# Antibody side chains at a ferredoxin interface

The target is a bacterial ferredoxin: MAAKATILPENVSGRFSVNSECIDCDLCRQEAPANFTREKMKGYSYVSKQPANEAEQEQCEAALQTCPVDAIAKG

The starting antibody Fv, numbered sequentially along each chain, is: VH: QVQLQQSGPELVRPGASVKMSCKASGYTISKYLLHWVKQRPGQALEWIGMIIADKGYITLNQKFRGKATLNVDKSSNTAYMQLSSLTSEDSAVYYCARLAGRYQYWGQGTTLTVSS VL: DIQMTQSPASLSASVGETVTITCRASENIYKSLTWYQQKQGKSPQLLVYNANKLAEGVPSRFSGSGSGTQFSLKINSLQPEDFGGYFCQHFRKGRLTFGGGTKLEVK

In silico complex, binder last:
């Protein structure tokens, strides 16, 4: 079994979060640029803003779907 | 200036194996997702598989299981793909690529010719 | 597996014309659609990412549109350097999928 993924500390509370499996591929930041931000020092994504409207919700759903390592969770 | 430099053209006999390389400069190849892609002359691109060496993740298109083997040598910052049991259907250009959103890097391609 | 159906497979046009190439996904992919140009004998070049965002250095005569399952690449006022191959691509959950490609030829 692989080591357990942990929720990254920079995530703001809410429906979406990024865990430690993130590989810094930029796909989620491209899909939902208002909601996912790169942690500069460690090089991963985190949720910096939960979706504020239907358009942002759709973008976060797309980010979840395209993540190659399933690092994005929806509560 | 990220670059992926692939090994030179190969001419091989049917039934043989070949190992081609993809050397990265400007980033650490083992940290990120690397794809391998096949393109026969005049045909569409066909996905072979992907590797994230630092995570131990390798995924192959089912069509290429038993045909392709993917590896990374961290010390030389070089990815490798080996193709086994070669037939004329394996004659193609093969690309390695890092496809990270708006940041995309393709190797120049390695031409493989399988000829008796 | 998701399928990407691209049309037309080939297209003839003259310099100065406007052309549109389409790509259909077999299921909802939101805006997760990429367009490439590929000149004969060369590796692919990124044109559009995230359905409608132009890559750096791509002329504004190129535009992408669509979401969900229907996507288009439009090239306004074709230039001689625009003739070549075009294809769409989608990635999700450990699979890279390409459209069948479009060969854009000078009439």
């Amino acid at each position: 079994m692989a080591a357990k993924a942990t929720i990254l500390p920079e995530n703001v509370s809410g429906r979406f979060s990024v865990n430690s499996e993130c590989i810094d591929c930029d796909l989620c930041r491209q899909e939902a640029p208002a909601n996912f931000t790169r942690e500069k020092m460690k090089g991963y994504s985190y949720v910096s803003k939960q979706p504020a409207n239907e358009a942002e919700q759709e973008q976060c759903e797309a980010a979840l779907q395209t993540c190659p390592v399933d690092a994005i969770a929806k509560g | 200036q990220v670059q992926l430099q692939q090994s030179g053209p190969e001419l091989v006999r049917p039934g043989a194996s070949v190992k081609m390389s993809c050397k990265a400069s400007g980033y650490t190849i083992s940290k990120y997702l690397l794809h391998w892609v096949k393109q026969r002359p005049g045909q569409a691109l066909e996905w072979i598989g992907m590797i994230i060496a630092d995570k131990g993740y390798i995924t192959l298109n089912q069509k290429f299981r038993g045909k392709a083997t993917l590896n990374v040598d961290k010390s030389s910052n070089t990815a490798y793909m080996q193709l086994s049991s070669l037939t004329s259907e394996d004659s193609a250009v093969y690309y390695c690529a890092r496809l990270a959103g708006r940041y995309q890097y393709w190797g120049q391609g390695t031409t493989l010719t399988v000829s008796s | 597996d998701i399928q990407m159906t691209q049309s037309p497979a080939s297209l003839s046009a003259s310099v100065g014309e406007t052309v549109t190439i389409t790509c259909r996904a077999s299921e909802n992919i939101y805006k997760s659609l990429t367009w490439y140009q590929q000149k004969q004998g060369k590796s692919p070049q990124l044109l559009v990412y995230n359905a409608n965002k132009l890559a750096e250095g791509v002329p504004s005569r190129f535009s992408g549109s669509g979401s969900g399952t229907q996507f288009s690449l439009k090239i306004n006022s074709l230039q001689p350097e625009d003739f070549g191959g075009y294809f769409c691509q989608h990635f999700r959950k450990g699979r890279l999928t390409f459209g069948g490609g479009t060969k854009l030829e000078v009439k």

Every structure and outcome here comes from computation, and no affinity has been measured.

## The heavy-chain loops

What does heavy-chain G101T do in CDR-H3, where the glycine only grazes the target's Leu27 and Gln30?

Prediction: The swap is predicted to be damaging, so the starting design remains the baseline. Thr101 hydrogen-bonds to the target's Asp26, but the pose shifts and light-chain Tyr30 loses the target's Glu58, Glu61 and Ala62. Making room for a branched side chain probably costs more than the new bond returns.

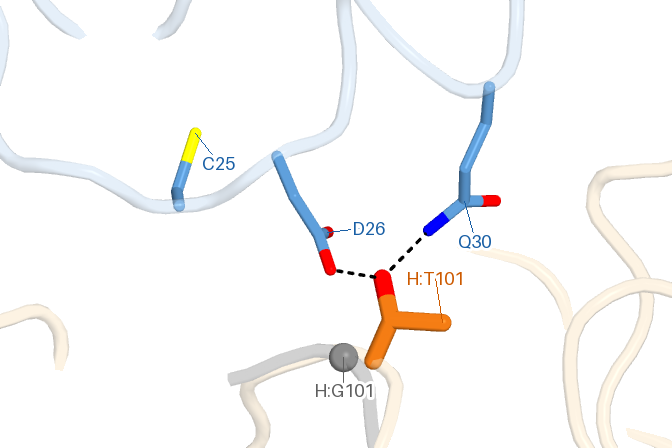
Heavy-chain G101T near the target's Cys25, Asp26 and Gln30, with the old residue gray, the new one orange and the target's residues blue. The close-ups each come from a single predicted structure, whose polar contacts are dashed; the text follows the consensus of the predictions, so the two can differ.

How does heavy-chain K55V fare, replacing a CDR-H2 lysine that rests against the target's Ile23?

Prediction: Predicted binding is sharply reduced, and the baseline stays. Valine still meets Ile23, but the pose moves and light-chain Tyr30 loses the target's Ala62. Lysine's reach and positive charge may suit this acidic neighborhood, though the contacts hardly explain so large a drop.

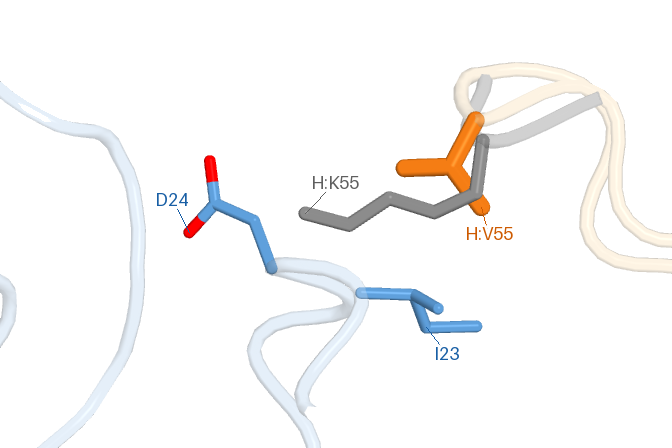
Heavy-chain K55V beside the target's Ile23 and Asp24.

## CDR-L1 and the target's helix

Light-chain Tyr30 lies along the target's helical Glu58, Glu61, Ala62 and Gln65. What happens with Y30S?

Prediction: This mutant is predicted to be severely damaging and is dropped. The complex can no longer be modelled reliably. Serine keeps a hydroxyl but presumably covers too little of the helix.

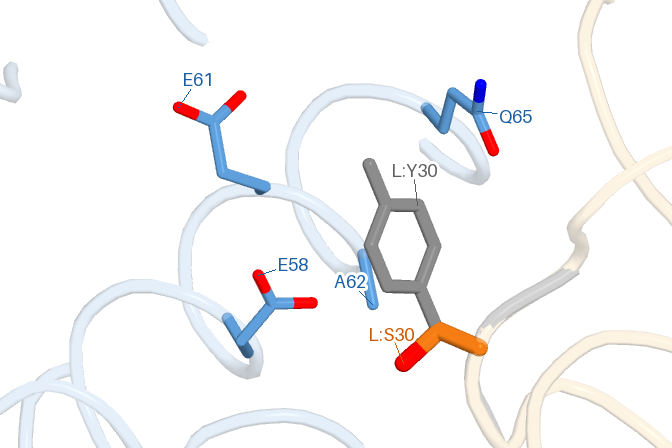
Light-chain Y30S laid onto the baseline pose, by the target's Glu58, Glu61, Ala62 and Gln65.

What about light-chain Y30I, which puts a branched hydrocarbon where the tyrosine spans that helix?

Prediction: Predicted binding is reduced, leaving the baseline in place. Ile30 reaches only the target's Glu61 and Gln65. Heavy-chain Arg98 gains a salt bridge to the target's Asp26, but heavy-chain Leu33 loses the target's Pro68, and light-chain Ser32 and Asn50 lose their hydrogen bonds to its Glu31 and Gln30. Isoleucine seems to replace only part of the ring's surface.

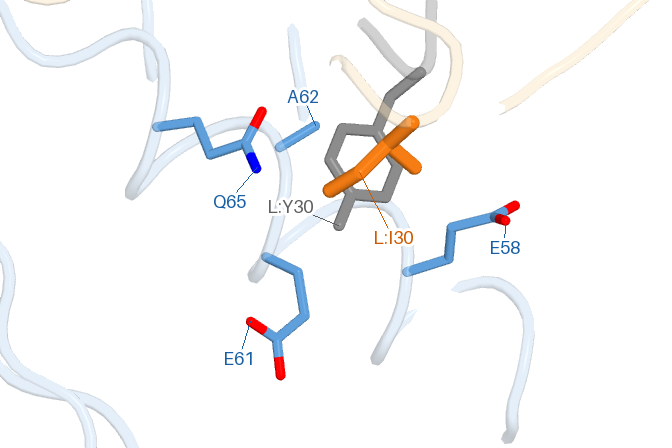
Light-chain Y30I with the target's Glu58, Glu61, Ala62 and Gln65.

And light-chain Y30N, which offers the same helix an amide in place of the ring?

Prediction: Predicted binding is greatly reduced, and the swap is discarded. As with serine, no dependable pose emerges, suggesting that a short polar group cannot stand in for broad packing.

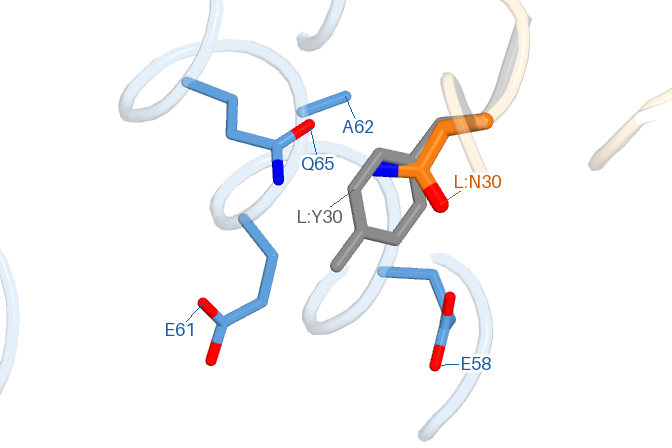
Light-chain Y30N laid onto the baseline pose, facing the target's Glu58, Glu61, Ala62 and Gln65.

What follows from heavy-chain Y103K/light-chain Y30W, changing both a CDR-H3 tyrosine that brushes the target's Asp26 and the tyrosine on the helix?

Prediction: The pair is predicted to be damaging and is not kept. Lys103 only skims the target's Gln30, Trp30 retains just its Gln65, and light-chain Lys93 stops packing against that glutamine. A larger ring may fit the helix less well, but either swap could be responsible.

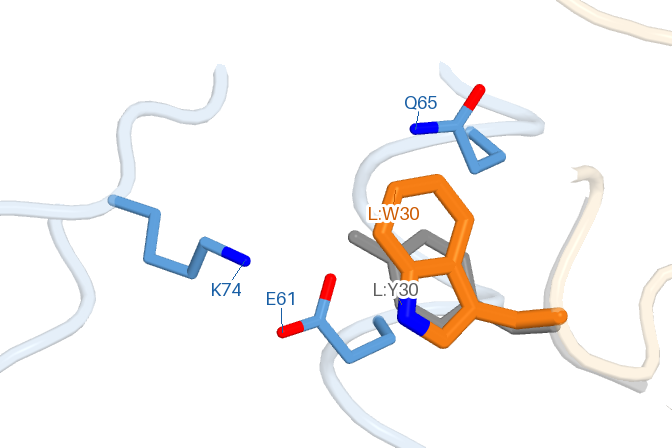
Light-chain Y30W near the target's Glu61, Gln65 and Lys74.

## CDR-H3 and CDR-L3

Heavy-chain Ala100 in CDR-H3 touches the target's Cys25. What is the effect of A100N?

Prediction: Predicted binding is improved, and this mutant becomes the baseline. Asn100 forms a hydrogen bond through its backbone to the target's Gln30, while light-chain Lys93 gives up its packing against the target's Gln65. A polar residue plausibly suits this polar patch, although a backbone bond does not directly show what the side chain adds.

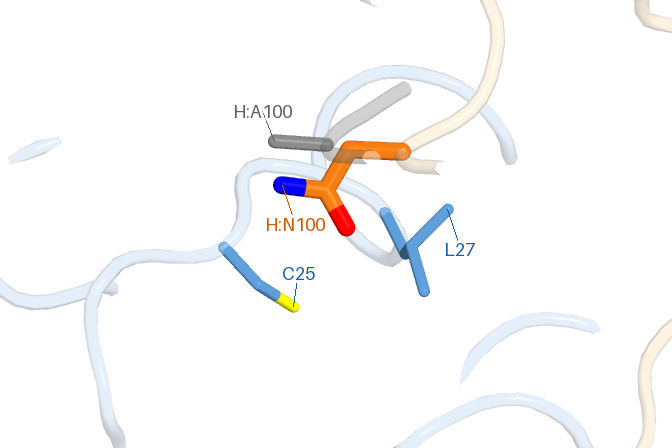
Heavy-chain A100N near the target's Cys25 and Leu27.

What does light-chain F91N do in CDR-L3, where the phenylalanine now leans on the target's Pro68?

Prediction: The swap is predicted to be advantageous and joins A100N in the baseline. Asn91 hydrogen-bonds to the target's Thr66 through both backbone and side chain, and the pose shifts. Heavy-chain Tyr57 gains the target's Ile23 and Pro68, and heavy-chain Asn100 bonds to its Asp26. Meanwhile, heavy-chain Leu33 loses Pro68, and heavy-chain Lys55 loses its hydrogen bond and salt bridge to the target's Glu21. The smaller amide probably lets CDR-L3 settle against the end of the helix, outweighing those losses.

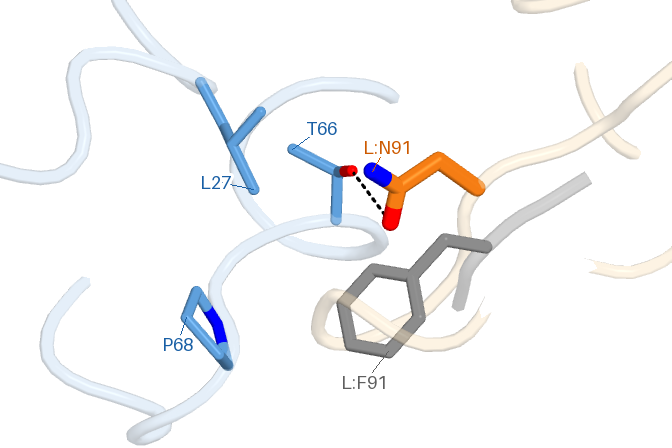
Light-chain F91N with the target's Leu27, Thr66 and Pro68.

In this baseline, heavy-chain Tyr103 sits against the target's Gln30. How does Y103S compare?

Prediction: Predicted binding is essentially unchanged, so tyrosine stays. Ser103 makes no lasting target contact, and heavy-chain Asn100 loses its bond to the target's Asp26. The ring's contact appears to contribute little.

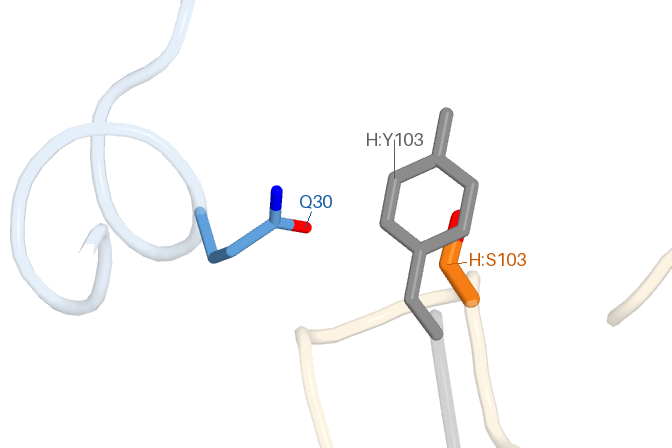
Heavy-chain Y103S near the target's Gln30.

## CDR-L1 and the heavy-chain loops

What comes of light-chain Y30F/S32F, given that Tyr30 covers the target's helix and Ser32 hydrogen-bonds to the target's Glu31?

Prediction: Together the swaps are predicted to be highly damaging, and neither is kept. The pose shifts, with Phe32 taking over the target's Glu61, Ala62 and Gln65 and Phe30 left without a regular partner. Hydrogen bonds vanish from heavy-chain Asn100 to the target's Asp26, and from light-chain Asn28 and Asn91 to its Gln65 and Thr66. The new ring at 32 may crowd out its neighbor, but the missing tyrosine hydroxyl could also matter.

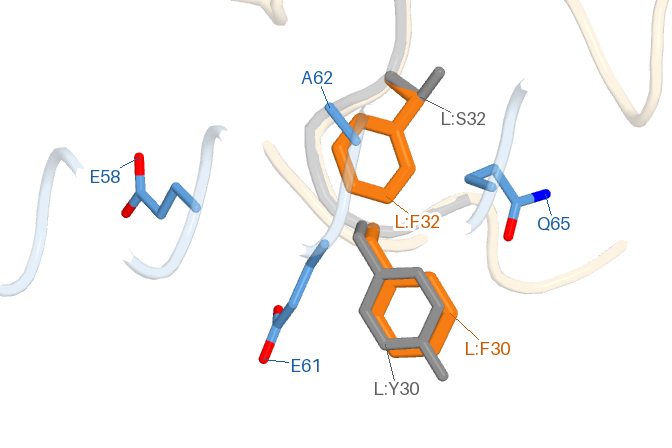
Light-chain Y30F/S32F by the target's Glu58, Glu61, Ala62 and Gln65.

Heavy-chain Tyr57 in CDR-H2 contacts the target's Ile23, Pro68 and Val69 and hydrogen-bonds to the Pro68 backbone. Heavy-chain Asn100 bonds to the target's Asp26 and touches its Gln30. What does Y57F/N100S do?

Prediction: This mutant is predicted to be advantageous and becomes the baseline, with light-chain F91N retained. Phe57 keeps the nonpolar contacts without the hydroxyl, and Ser100 keeps the bond to Asp26. Heavy-chain Leu33 now meets the target's Leu27, and light-chain Arg92 hydrogen-bonds to its Gln65. A plain ring and a compact donor may allow a closer fit, though neither swap can be credited alone.

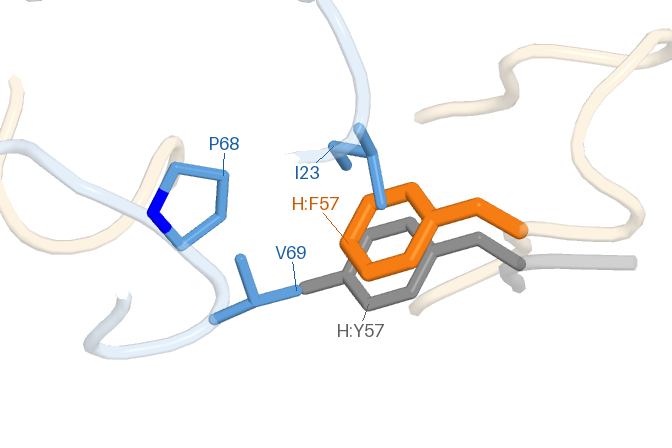
Heavy-chain Y57F against the target's Ile23, Pro68 and Val69.

What happens with heavy-chain G56D, at a CDR-H2 glycine that has no consistent target contact?

Prediction: The swap is predicted to be tolerated but is not adopted. Aspartate finds no partner either, so its charge probably sits too far from the target to matter.

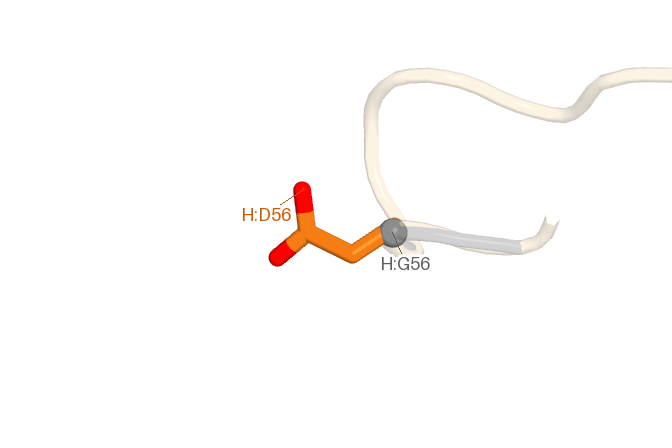
Heavy-chain G56D, with no target residue close enough to draw.

How does heavy-chain I52L fare in CDR-H2, where isoleucine nestles against the target's Ile23 and Cys25?

Prediction: Predicted binding is about the same, and the baseline keeps isoleucine. Leu52 holds Ile23 while heavy-chain Leu33 picks up Cys25, so the neighboring side chains seem simply to redistribute the packing.

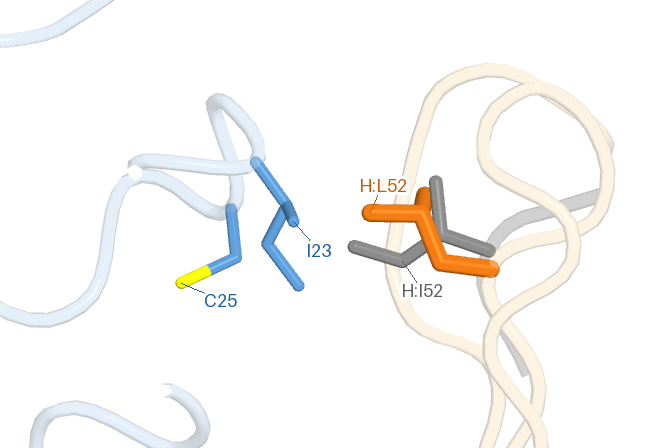
Heavy-chain I52L beside the target's Ile23 and Cys25.

What about heavy-chain I52L/light-chain N28Y, which repeats that swap and replaces a CDR-L1 asparagine whose backbone bonds to the target's Gln65?

Prediction: The combination is predicted to be tolerated, without displacing the baseline. The heavy-chain packing rearranges as before, and Tyr28 preserves the backbone bond, which presumably needs no particular side chain. Light-chain Asn91 loses its side-chain bond to the target's Thr66, and light-chain Arg92 its bond to Gln65, at little apparent net cost.

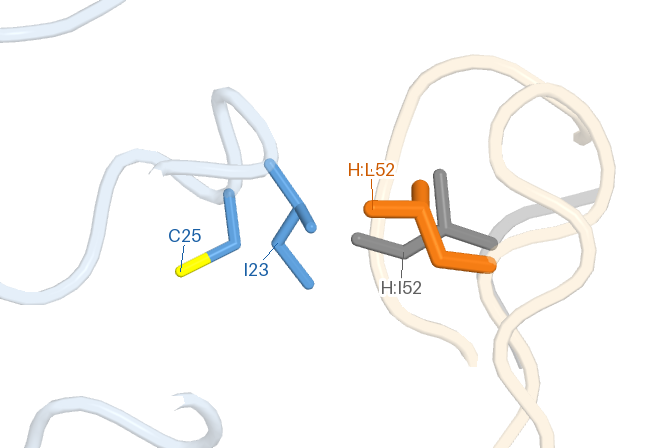
Heavy-chain I52L, as part of the double mutant, with the target's Ile23 and Cys25.

## The light-chain loops and CDR-H3

Light-chain Lys31 in CDR-L1 has no stable contact with the target. What does K31R do?

Prediction: Predicted binding is effectively unchanged, and lysine remains. Arg31 forms a salt bridge with the target's Glu58, but such a pair, if exposed, may earn little over interacting with water.

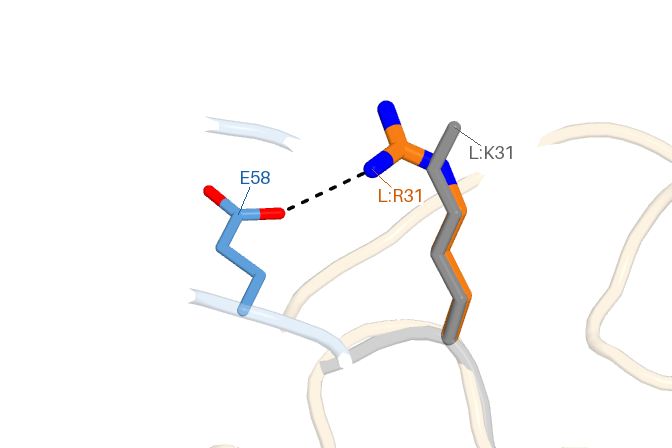
Light-chain K31R with the target's Glu58.

What is the effect of light-chain G94D in CDR-L3, where the glycine's backbone hydrogen-bonds to the backbone of the target's Thr66?

Prediction: Predicted binding is strongly reduced, so glycine stays. Asp94 does not engage the target. Light-chain Lys93 gains packing against the target's Asp70, but heavy-chain Leu33, Ile52 and Phe57 lose its Leu27, Cys25 and Ile23, respectively. Glycine may permit a loop shape that aspartate cannot, and repulsion from the acidic target could add to the cost.

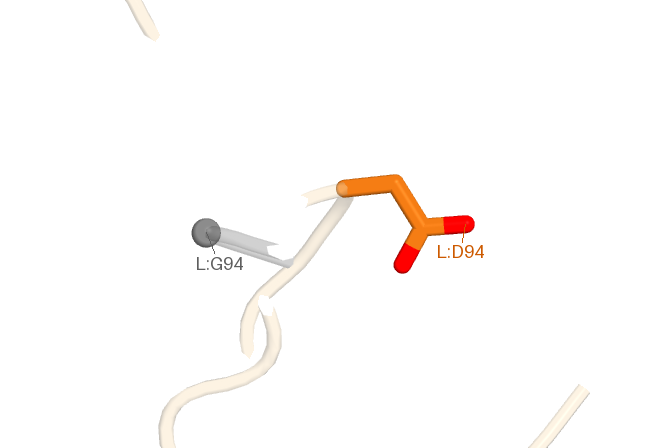
Light-chain G94D, with no target residue near enough to show.

How does heavy-chain Y103F compare, removing the hydroxyl from the ring that touches the target's Gln30?

Prediction: This swap is predicted to be tolerated, and the baseline is unaltered. Phe103 makes the same contact. Together with the serine mutant, this suggests an undemanding position.

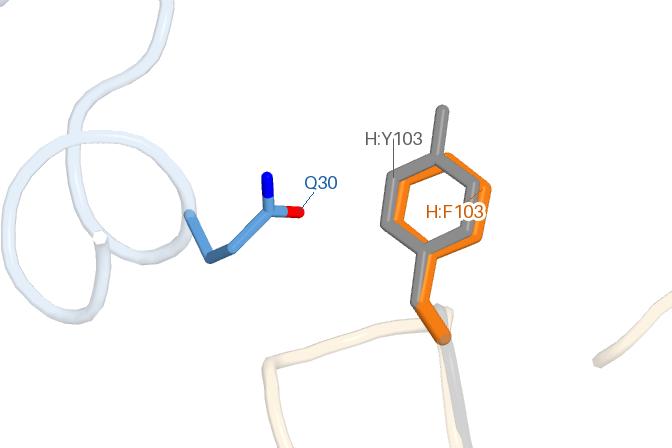
Heavy-chain Y103F against the target's Gln30.

Heavy-chain Ser100 bonds to the target's Asp26, while light-chain Lys93 pairs backbones with the target's Gln65 and Thr66 and forms a salt bridge to its Asp70. What comes of heavy-chain S100V/light-chain K93N?

Prediction: The pair is predicted to be damaging and is set aside. Val100 touches the target's Asp26, Leu27 and Gln30 without the hydrogen bond. Asn93 keeps the backbone pairing and bonds to Asp70 and the target's Cys67 backbone, but light-chain Asn91 loses its bonds to Thr66. Removing a donor and a positive charge beside target aspartates is a plausible cause, though the swaps cannot be separated.

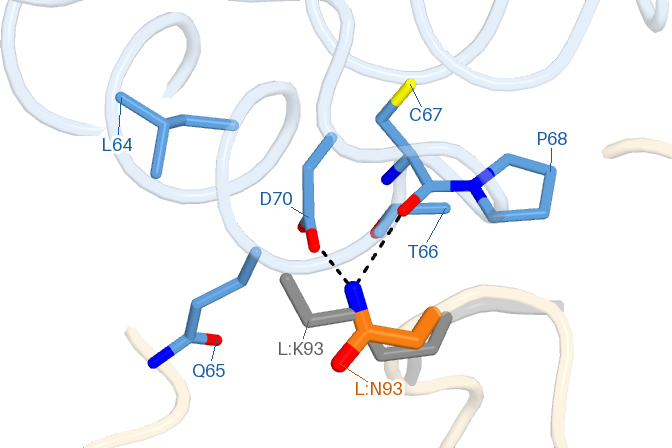
Light-chain K93N near the target's Gln65, Thr66, Cys67 and Asp70.

## What this ferredoxin wants from a binder

The best design carries heavy-chain Y57F/A100S and light-chain F91N. Its interface is modelled with confidence, and its predicted binding is greatly improved over the start.

Its sequence is: VH: QVQLQQSGPELVRPGASVKMSCKASGYTISKYLLHWVKQRPGQALEWIGMIIADKGFITLNQKFRGKATLNVDKSSNTAYMQLSSLTSEDSAVYYCARLSGRYQYWGQGTTLTVSS VL: DIQMTQSPASLSASVGETVTITCRASENIYKSLTWYQQKQGKSPQLLVYNANKLAEGVPSRFSGSGSGTQFSLKINSLQPEDFGGYFCQHNRKGRLTFGGGTKLEVK

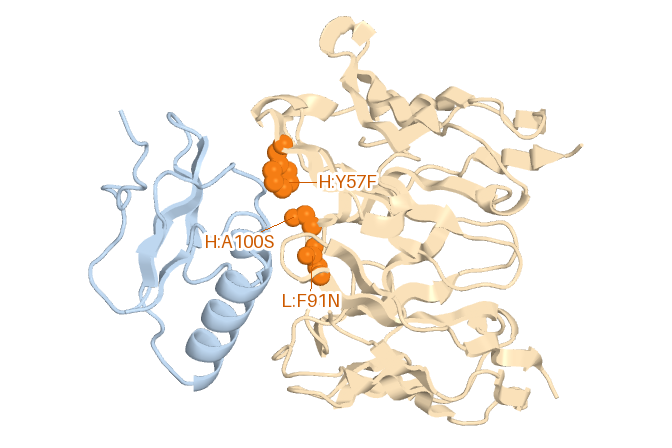
The whole final complex, with the target pale blue, the binder pale orange and the side chains that differ from the start as orange spheres.

On the light chain, the predictions favor Tyr30 across the target's Glu58 to Gln65 helix, with Ser32 bonding to the target's Glu31. In CDR-L3 they favor a small amide at 91 for the target's Thr66 and glycine at 94 for backbone pairing. Arg92 and Lys93 meet the target's Gln65 and Asp70, although neither is tested alone.

On the heavy chain, they favor an aromatic ring at 57 over the target's Ile23, Pro68 and Val69, isoleucine or leucine at 52, and lysine rather than valine at 55. Position 100 appears to suit a small hydrogen-bond donor facing the target's Asp26, next to glycine at 101. Heavy-chain 56 and 103 and light-chain 28 and 31 accept the alternatives tried without clear gain.

The predictions argue against shrinking light-chain Tyr30, replacing light-chain Gly94 with an acid, or putting threonine at heavy-chain 101, and they counsel caution over extra bulk at light-chain 30 and 32. A new hydrogen bond or salt bridge does not by itself improve predicted binding, so each swap is best judged by its effect across the whole interface.